# Designing a nanobody against a Brachypodium protein

The target is the reverse transcriptase zinc-binding domain-containing protein from Brachypodium distachyon.

Target sequence: MFRRRQYTINSSWDCVLCPDGKEETLDHLFFDCLFSRHCWTSLGIAWDMNLPLFDRLRQVSTSWRGGLFWETFILAAWSLWQTRNAKIFENKAPALGHWKARLKTDLALLAFRSQKEEFKSKLAIILAAL

Starting nanobody, numbered sequentially along its chain: EVQLQASGGGFVQPGGSLRLSCAASGATSDTYIMGWFRQAPGKEREFVSAIDVGFFETHYYADSVKGRFTISRDNSKNTVYLQMNSLRAEDTATYYCAWGDIRGRPPPFQYWGQGTQVTVSS

Predicted starting complex, target first:
């Protein structure tokens, strides 16, 4: 079952974030997995999976309001990655609240590292709406 | 092609400390995950700790080692360390390091070291 001791519940290749038994690919893990779609929906994002990656991102970025889309996107994706690792290594079930809490923490850390007041102001608005 | 060299094992009394090292050669990625697993005779290999080097650095620990073991890395080298404090007899095992990246198959680790023996006995 777990031949390489990867500590997944399913086969060593299956996505651990959803119950569908689908292979973990980058497109599935970050965009199309049921859990990942719930996370993106909580930010008001629905991906068009018929588009190549860059076009998908561009489509959403042009409708995004308030700025900092790219920072929010990358940290939200990073939080999905961390949710996946927490399941694999610590057997923590994926939860929207935990994903969002990590995102808020990472956005706040990014603001702490920045010296630009405009950037910090935009980030405060995003954090308040989460 | 990533090659892993684990070292630092040995004999130690209960309550003692050891520091394991794992050097990765041939890795070209700026982002990766490295981990430590252990296997005692007659038992399944089990997760010990991992360090994920991505947008931020994140550390993971099995419940059985939290507070006693600390994973870290050398920024100038592809080398990770496992500081093992307050060692117990049940920590006796062969310790293996592993390396992987986000694109590799199978996830999460694609390359494994030979292992280094840790023996905790009075």
């Amino acid at each position: 079952m777990f031949r390489r001791r990867q500590y997944t519940i399913n086969s060593s290749w299956d996505c651990v974030l959803c119950p569908d038994g689908k292979e973990e690919t980058l497109d599935h893990l970050f965009f199309d997995c049921l859990f990942s779609r719930h996370c993106w929906t909580s930010l008001g994002i629905a991906w068009d999976m018929n588009l190549p990656l860059f076009d998908r991102l561009r489509q959403v970025s042009t409708s995004w309001r308030g700025g900092l889309f790219w920072e929010t996107f990358i940290l939200a994706a990073w939080s999905l990655w961390q949710t996946r690792n927490a399941k694999i290594f610590e057997n923590k079930a994926p939860a929207l609240g935990h994903w969002k809490a990590r995102l808020k923490t990472d956005l706040a850390l990014l603001a702490f590292r920045s010296q630009k007041e405009e950037f910090k102001s935009k980030l405060a608005i995003i954090l308040a709406a989460l | 092609e990533v090659q892993l060299q684990a070292s630092g094992g040995g004999f130690v009394q209960p309550g003692g400390s050891l520091r394991l090292s794992c050097a990765a050669s041939g890795a070209t990625s700026d982002t990766y995950i490295m981990g430590w697993f252990r296997q005692a005779p007659g038992k399944e290999r089990e997760f010990v700790s991992a360090i994920d080097v991505g947008f931020f650095e994140t550390h993971y620990y099995a419940d059985s080692v939290k507070g006693r073991f600390t994973i870290s890395r050398d920024n100038s080298k592809n080398t990770v360390y496992l500081q093992m404090n307050s060692l117990r007899a049940e920590d006796t095992a062969t310790y293996y390091c592993a390396w992987g990246d986000i694109r590799g198959r199978p996830p999460p680790f694609q390359y494994w070291g030979q292992g280094t023996q840790v023996t905790v006995s009075s």

All structures and binding outcomes here are computational predictions, and none has been measured.

## 1. R105P+P106G

Problem: What does R105P+P106G, in the binder's CDR3 loop, do to computed binding?

Solution: It goes down. Binder R105 lies against target W13, forms a salt bridge with E23 and hydrogen-bonds to the E24 backbone; proline keeps none of this. Binder P106 also rests on target W13, which glycine only grazes. The starting design remains the parent sequence.

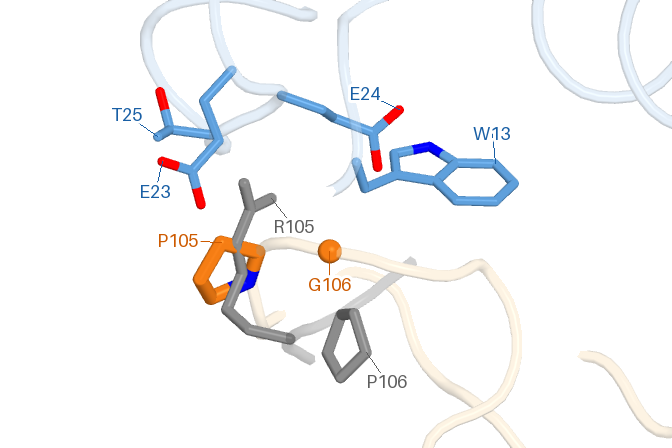
R105P+P106G near target W13, E23 and E24, with the old binder overlaid on the new pose; old side chains are gray, new ones orange and target residues blue. Here and below, any dashes link polar atoms that lie close in one sampled model; a bond that most other predictions lack is treated as absent in the text.

## 2. F56I+I102W+P106Q

Problem: How does F56I+I102W+P106Q, spanning CDR2 and CDR3, compare with the parent sequence?

Solution: It is a poorer predicted binder. Binder I56 keeps target W78 but misses D106 and L109. Binder W102, despite its bulk, keeps target W81 and loses L26 and F30, while binder Q106 trades target W13 for E24. Reduced hydrophobic contact is a plausible cause.

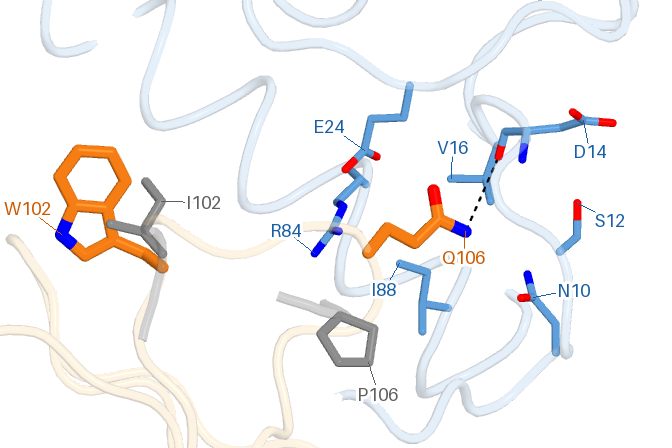
P106Q+I102W with target E24, R84 and I88, the old binder overlaid on the new pose.

## 3. D52V+T58S

Problem: What follows from the CDR2 swaps D52V+T58S?

Solution: Computed binding falls sharply, and the mutant cannot be placed reliably on the target. In the parent sequence, D52 hydrogen-bonds to target W81 and N85, and binder T58 to target Q82. Valine's side chain cannot hydrogen-bond, whereas serine keeps a hydroxyl, but the two effects are not separated.

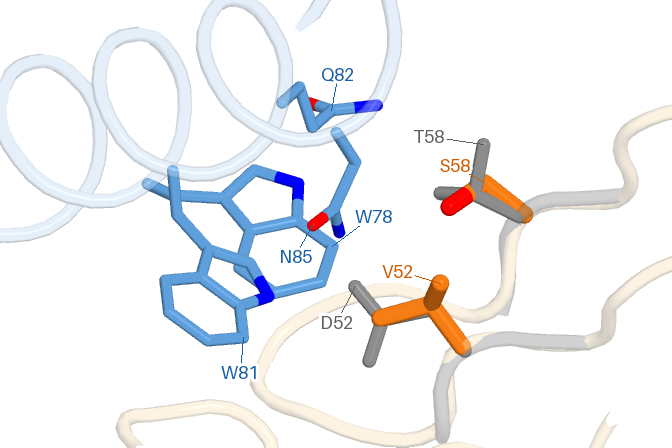
D52V+T58S overlaid on the earlier pose, beside target W78, W81, Q82 and N85.

## 4. F55Y+F56M+R105Y

Problem: Does F55Y+F56M+R105Y, in CDR2 and CDR3, help or hurt?

Solution: It is predicted to be strongly deleterious. The original phenylalanines cover target L75, W78, D106 and L109, and binder R105 supplies a charge for target E23 that tyrosine lacks. Without a trustworthy model of the mutant complex, the new contacts are unknown.

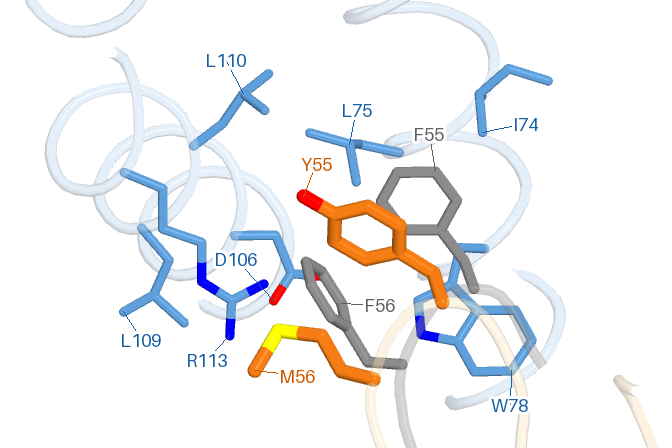
F55Y+F56M with target L75, W78, D106 and L109.

## 5. G104R+R105P

Problem: G104R+R105P moves a CDR3 arginine back one place and puts proline after it. How does it fare?

Solution: It is far inferior by the score, and its binding geometry is uncertain. Binder G104 has no stable contact to lose, but proline cannot reproduce the salt bridge from binder R105 to target E23, which may matter in this parent sequence.

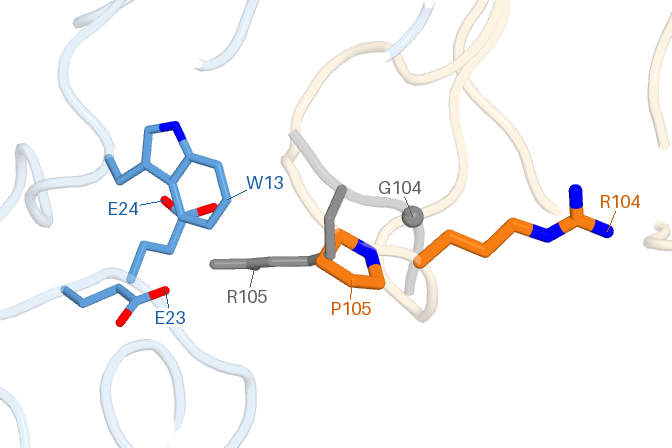
G104R+R105P with target W13, E23 and E24.

## 6. F56R+R103F+P106G

Problem: What happens with F56R+R103F+P106G, which alters both CDR2 and CDR3?

Solution: Computed binding goes up, and this mutant becomes the parent sequence. Where binder F56 only leaned on target D106, arginine forms a salt bridge, along with backbone hydrogen bonds to target W78 and Q82. Binder position 103, formerly unengaged, reaches target L26, while binder G106 only brushes target W13.

The pose shifts, bringing binder F55 onto target D106 and L109 but breaking the bond from binder D52 to target W81. No single swap can take the credit.

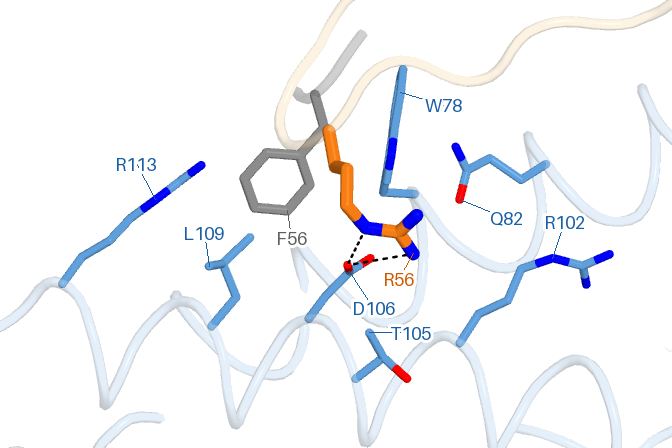
F56R with target W78, Q82, D106 and L109.

## 7. D101F+P107H

Problem: How does the CDR3 pair D101F+P107H affect the prediction?

Solution: The mutant is a better predicted binder, and both swaps carry forward. Binder F101 only skims target W81, and binder H107 keeps proline's contacts with target Y7 and W13 while dropping T8 and I9. The benefit may be indirect: binder F103 moves from target L26 to F30 and I74, and binder D52 regains its bond to target W81, although binder R56 loses its backbone bonds.

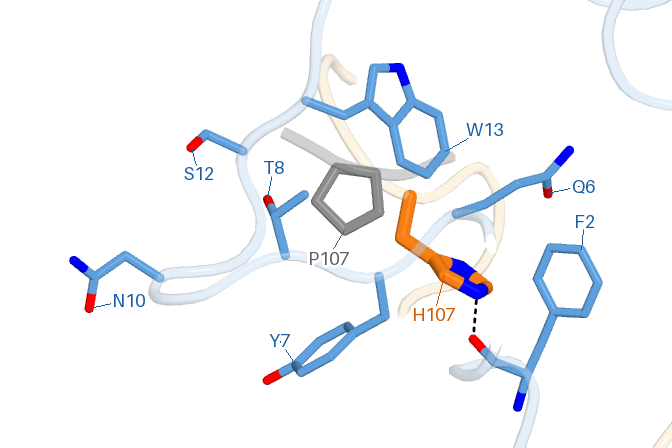
P107H with target Y7, T8 and W13.

## 8. G104R+R105P

Problem: What does G104R+R105P do in the present parent sequence?

Solution: This time it is predicted to be beneficial, and it is kept. Binder R105 has already lost its salt bridge and only brushes the target, whereas proline settles against target E24, T25 and L26. Binder position 104 stays peripheral. The contrast with mutant 5 suggests that a swap's cost depends on what the old residue is currently doing.

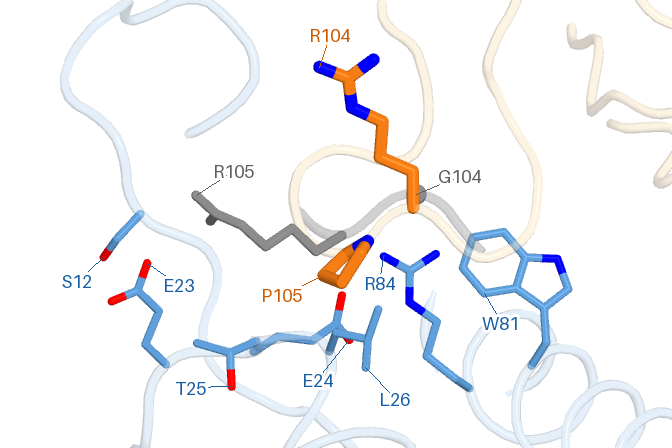
G104R+R105P with target E24, T25, L26, W81 and R84.

## 9. G54V+F103W+G106Q

Problem: G54V+F103W+G106Q enlarges residues in CDR2 and CDR3. Which way does computed binding move?

Solution: It drops steeply. Binder V54 gains contact with target W78, and binder Q106 hydrogen-bonds to target E23 and E24, but glycine's backbone bond to target R84 disappears. Binder W103 misses target I74, and binder I102 leaves target W78. The extra bulk may disturb the seating of CDR3.

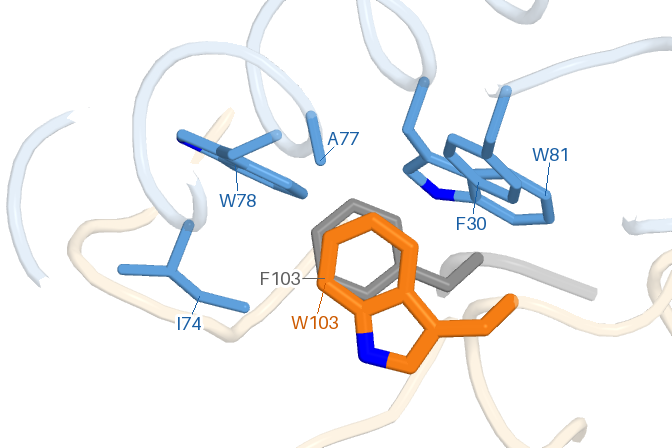
F103W with target F30, I74, A77, W78 and W81.

## 10. D52F+V53R

Problem: Where does D52F+V53R, in CDR2, stand against the parent sequence?

Solution: It is inferior by the score. Binder F52 lies against target W78, W81 and Q82 but cannot make aspartate's hydrogen bonds to W81 and N85. Binder R53 finds no lasting partner. Together with mutant 3, this suggests that position 52 needs a hydrogen-bond acceptor more than hydrophobic surface.

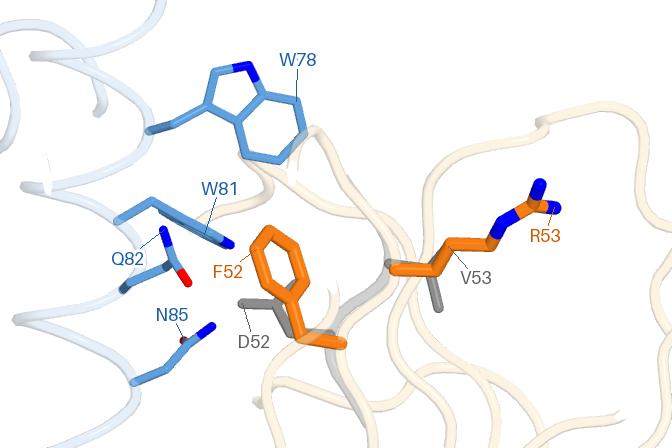
D52F+V53R with target W78, W81, Q82 and N85.

## 11. G54Y+F55M+H59F

Problem: What is the effect of G54Y+F55M+H59F, all within CDR2?

Solution: It is predicted to be neutral, so the parent sequence stays. Binder M55 retains target L75, D106, L109 and L110 and adds a backbone bond to R113. It gives up target W78, but binder Y54 now covers that ring, perhaps compensating. Binder position 59 hardly reaches target E90 either way.

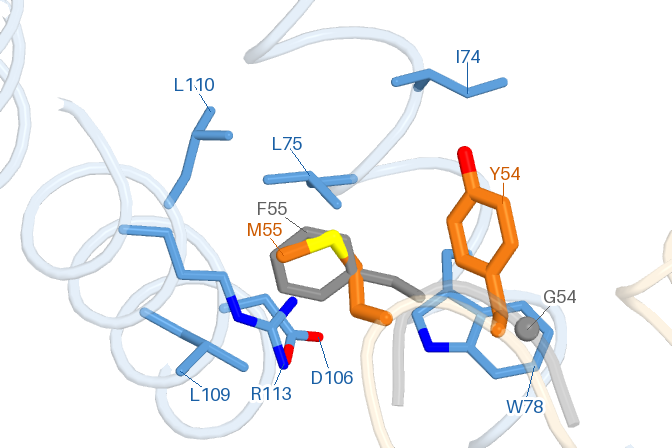
G54Y+F55M with target L75, W78, L109, L110 and R113.

## 12. F55L+R104G+G106R

Problem: How does the binder respond to F55L+R104G+G106R, across CDR2 and CDR3?

Solution: It becomes a much poorer predicted binder. Binder L55 holds only target W78, abandoning L75, D106, L109 and L110. Binder R106 gains a salt bridge with target E23, and binder G104 takes over the backbone bond to target R84, but binder P108 leaves target W13 and I88. The new charge pair apparently cannot repay the lost packing.

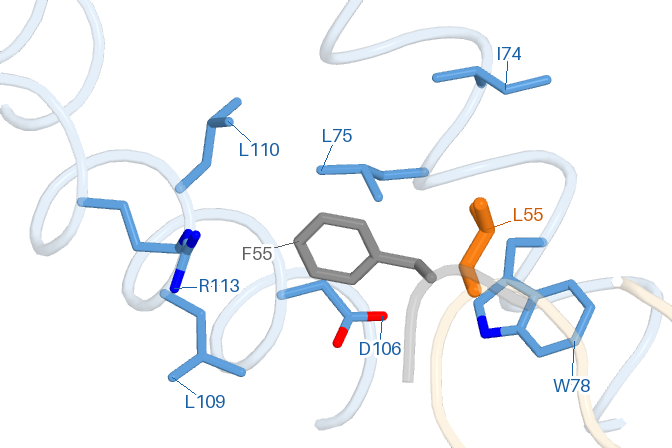
F55L with target L75, W78, D106, L109 and L110.

## 13. I33V+F101L

Problem: I33V+F101L trims side chains in CDR1 and CDR3. What is the result?

Solution: Computed binding goes down a long way. Binder I33 rests on target F89, which the shorter valine no longer reaches, although binder A50 gains contact there. Binder L101, like phenylalanine, only grazes target W81. Losing the isoleucine contact may contribute, but these modest changes hardly explain so large a drop.

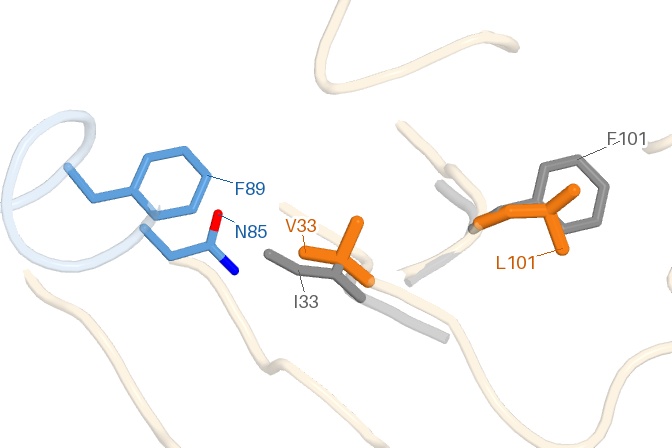
I33V+F101L with target N85 and F89.

## 14. F101Y+I102T+F103E

Problem: What comes of making CDR3 more polar with F101Y+I102T+F103E?

Solution: The mutant is far inferior by the score. Binder F103 nestles among target F30, I74, A77, W78 and W81, whereas glutamate holds none of them, probably because burying a charge there is costly. Binder T102 keeps target W81 but loses W78, and binder Y101 makes no stable contact.

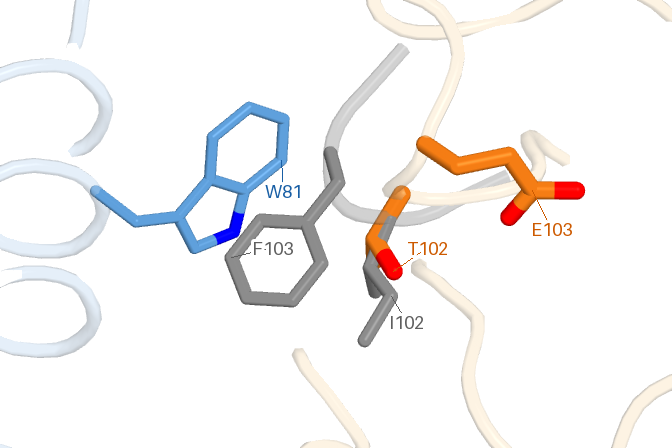
I102T+F103E beside target W81, with the old binder overlaid on the new pose.

## 15. F103V+P108I

Problem: How do the branched side chains of F103V+P108I perform in CDR3?

Solution: They are predicted to be deleterious. Binder V103 still meets target F30, W78 and W81 but falls short of I74 and A77. Binder I108 keeps target I88 and F89 and trades F2 and W13 for R84. Size and shape seem to matter alongside hydrophobicity.

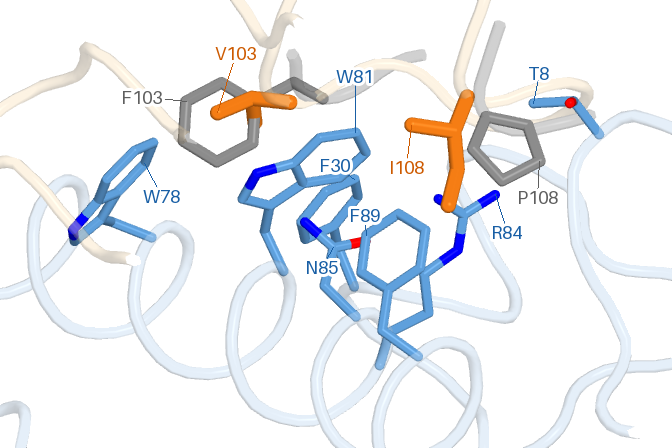
F103V+P108I with target F30, W78, W81, R84 and F89.

## 16. R56F+G106P+H107P

Problem: R56F+G106P+H107P restores starting residues in CDR2 and CDR3. What happens?

Solution: Computed binding falls heavily. Binder F56 cannot form the salt bridge with target D106. Binder P106 touches target W13 but loses glycine's backbone bonds to E24 and R84, consistent with proline's rigidity and missing amide hydrogen. Binder position 107 keeps target W13, while the pose shifts and binder F55 leaves target D106 and L109.

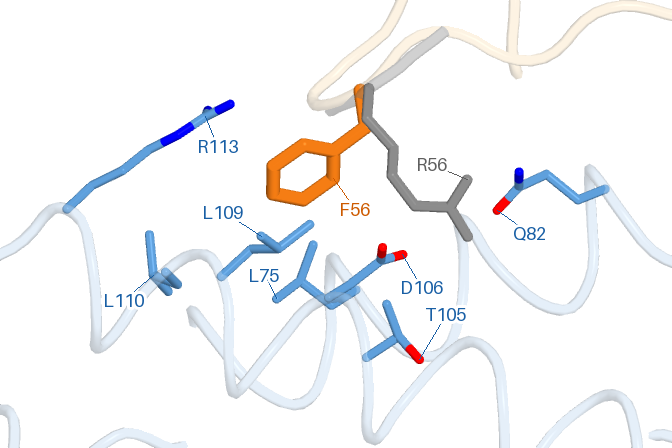
R56F with target D106, L109 and R113.

## 17. G54L+F101L

Problem: What does G54L+F101L, placing leucines in CDR2 and CDR3, do to computed binding?

Solution: It stays about level, and the parent sequence is retained. Binder L54 picks up target W78 as binder F55 releases it, and binder L101 remains marginal. Tolerance of F101L here points toward I33V as the trouble in mutant 13, unless G54L masks a cost.

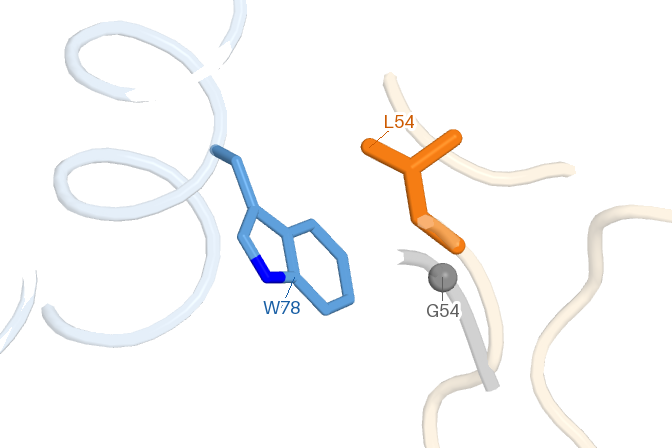
G54L beside target W78.

## 18. G54A+F103S

Problem: How does G54A+F103S, in CDR2 and CDR3, compare?

Solution: It is a far poorer predicted binder. Binder S103 retains only target F30 from phenylalanine's hydrophobic cluster, and binder D52 loses its bond to target W81. Binder A54 meets target W78, as larger residues do in neutral mutants, so the serine is the likelier cause.

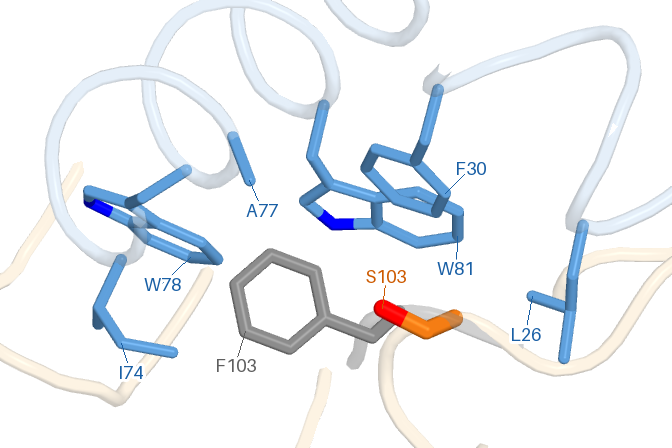
F103S with target F30, I74, A77, W78 and W81.

## What this target wants

The best design is mutant 8, a far better predicted binder than the start, carrying F56R+D101F+R103F+G104R+R105P+P106G+P107H.

Final sequence: EVQLQASGGGFVQPGGSLRLSCAASGATSDTYIMGWFRQAPGKEREFVSAIDVGFRETHYYADSVKGRFTISRDNSKNTVYLQMNSLRAEDTATYYCAWGFIFRPGHPFQYWGQGTQVTVSS

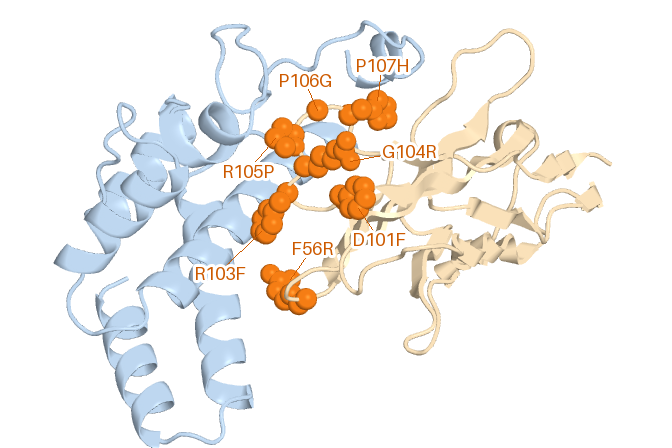
The whole final complex, with the target pale blue, the binder pale orange and side chains that differ from the start as orange spheres.

Because every mutant combines swaps, preferences at single positions are inferences. In CDR3, the predictions favor phenylalanine at 103 for the hydrophobic helical surface of target F30, I74, A77, W78 and W81, with binder I102 alongside. In this pose they also favor binder P105 against target E24 to L26, and glycine at 106 for backbone bonds to target E24 and R84.

In CDR2, they favor D52 and T58 as hydrogen-bond partners for target W81, N85 and Q82. Binder position 55 suits a far-reaching hydrophobic side chain that covers target L75, L109 and L110, and position 56 suits arginine opposite target D106. Binder I33, F47, Y60, P108 and F109 supply hydrophobic surroundings for target F89.

Binder positions 54 and 59 appear more tolerant. The predictions argue against small, polar or oversized residues at 103, hydrophobic replacements at 52, shortening 33 or 55, and replacing G106 once its backbone is engaged. Added contacts often fail to make up for disturbing these positions.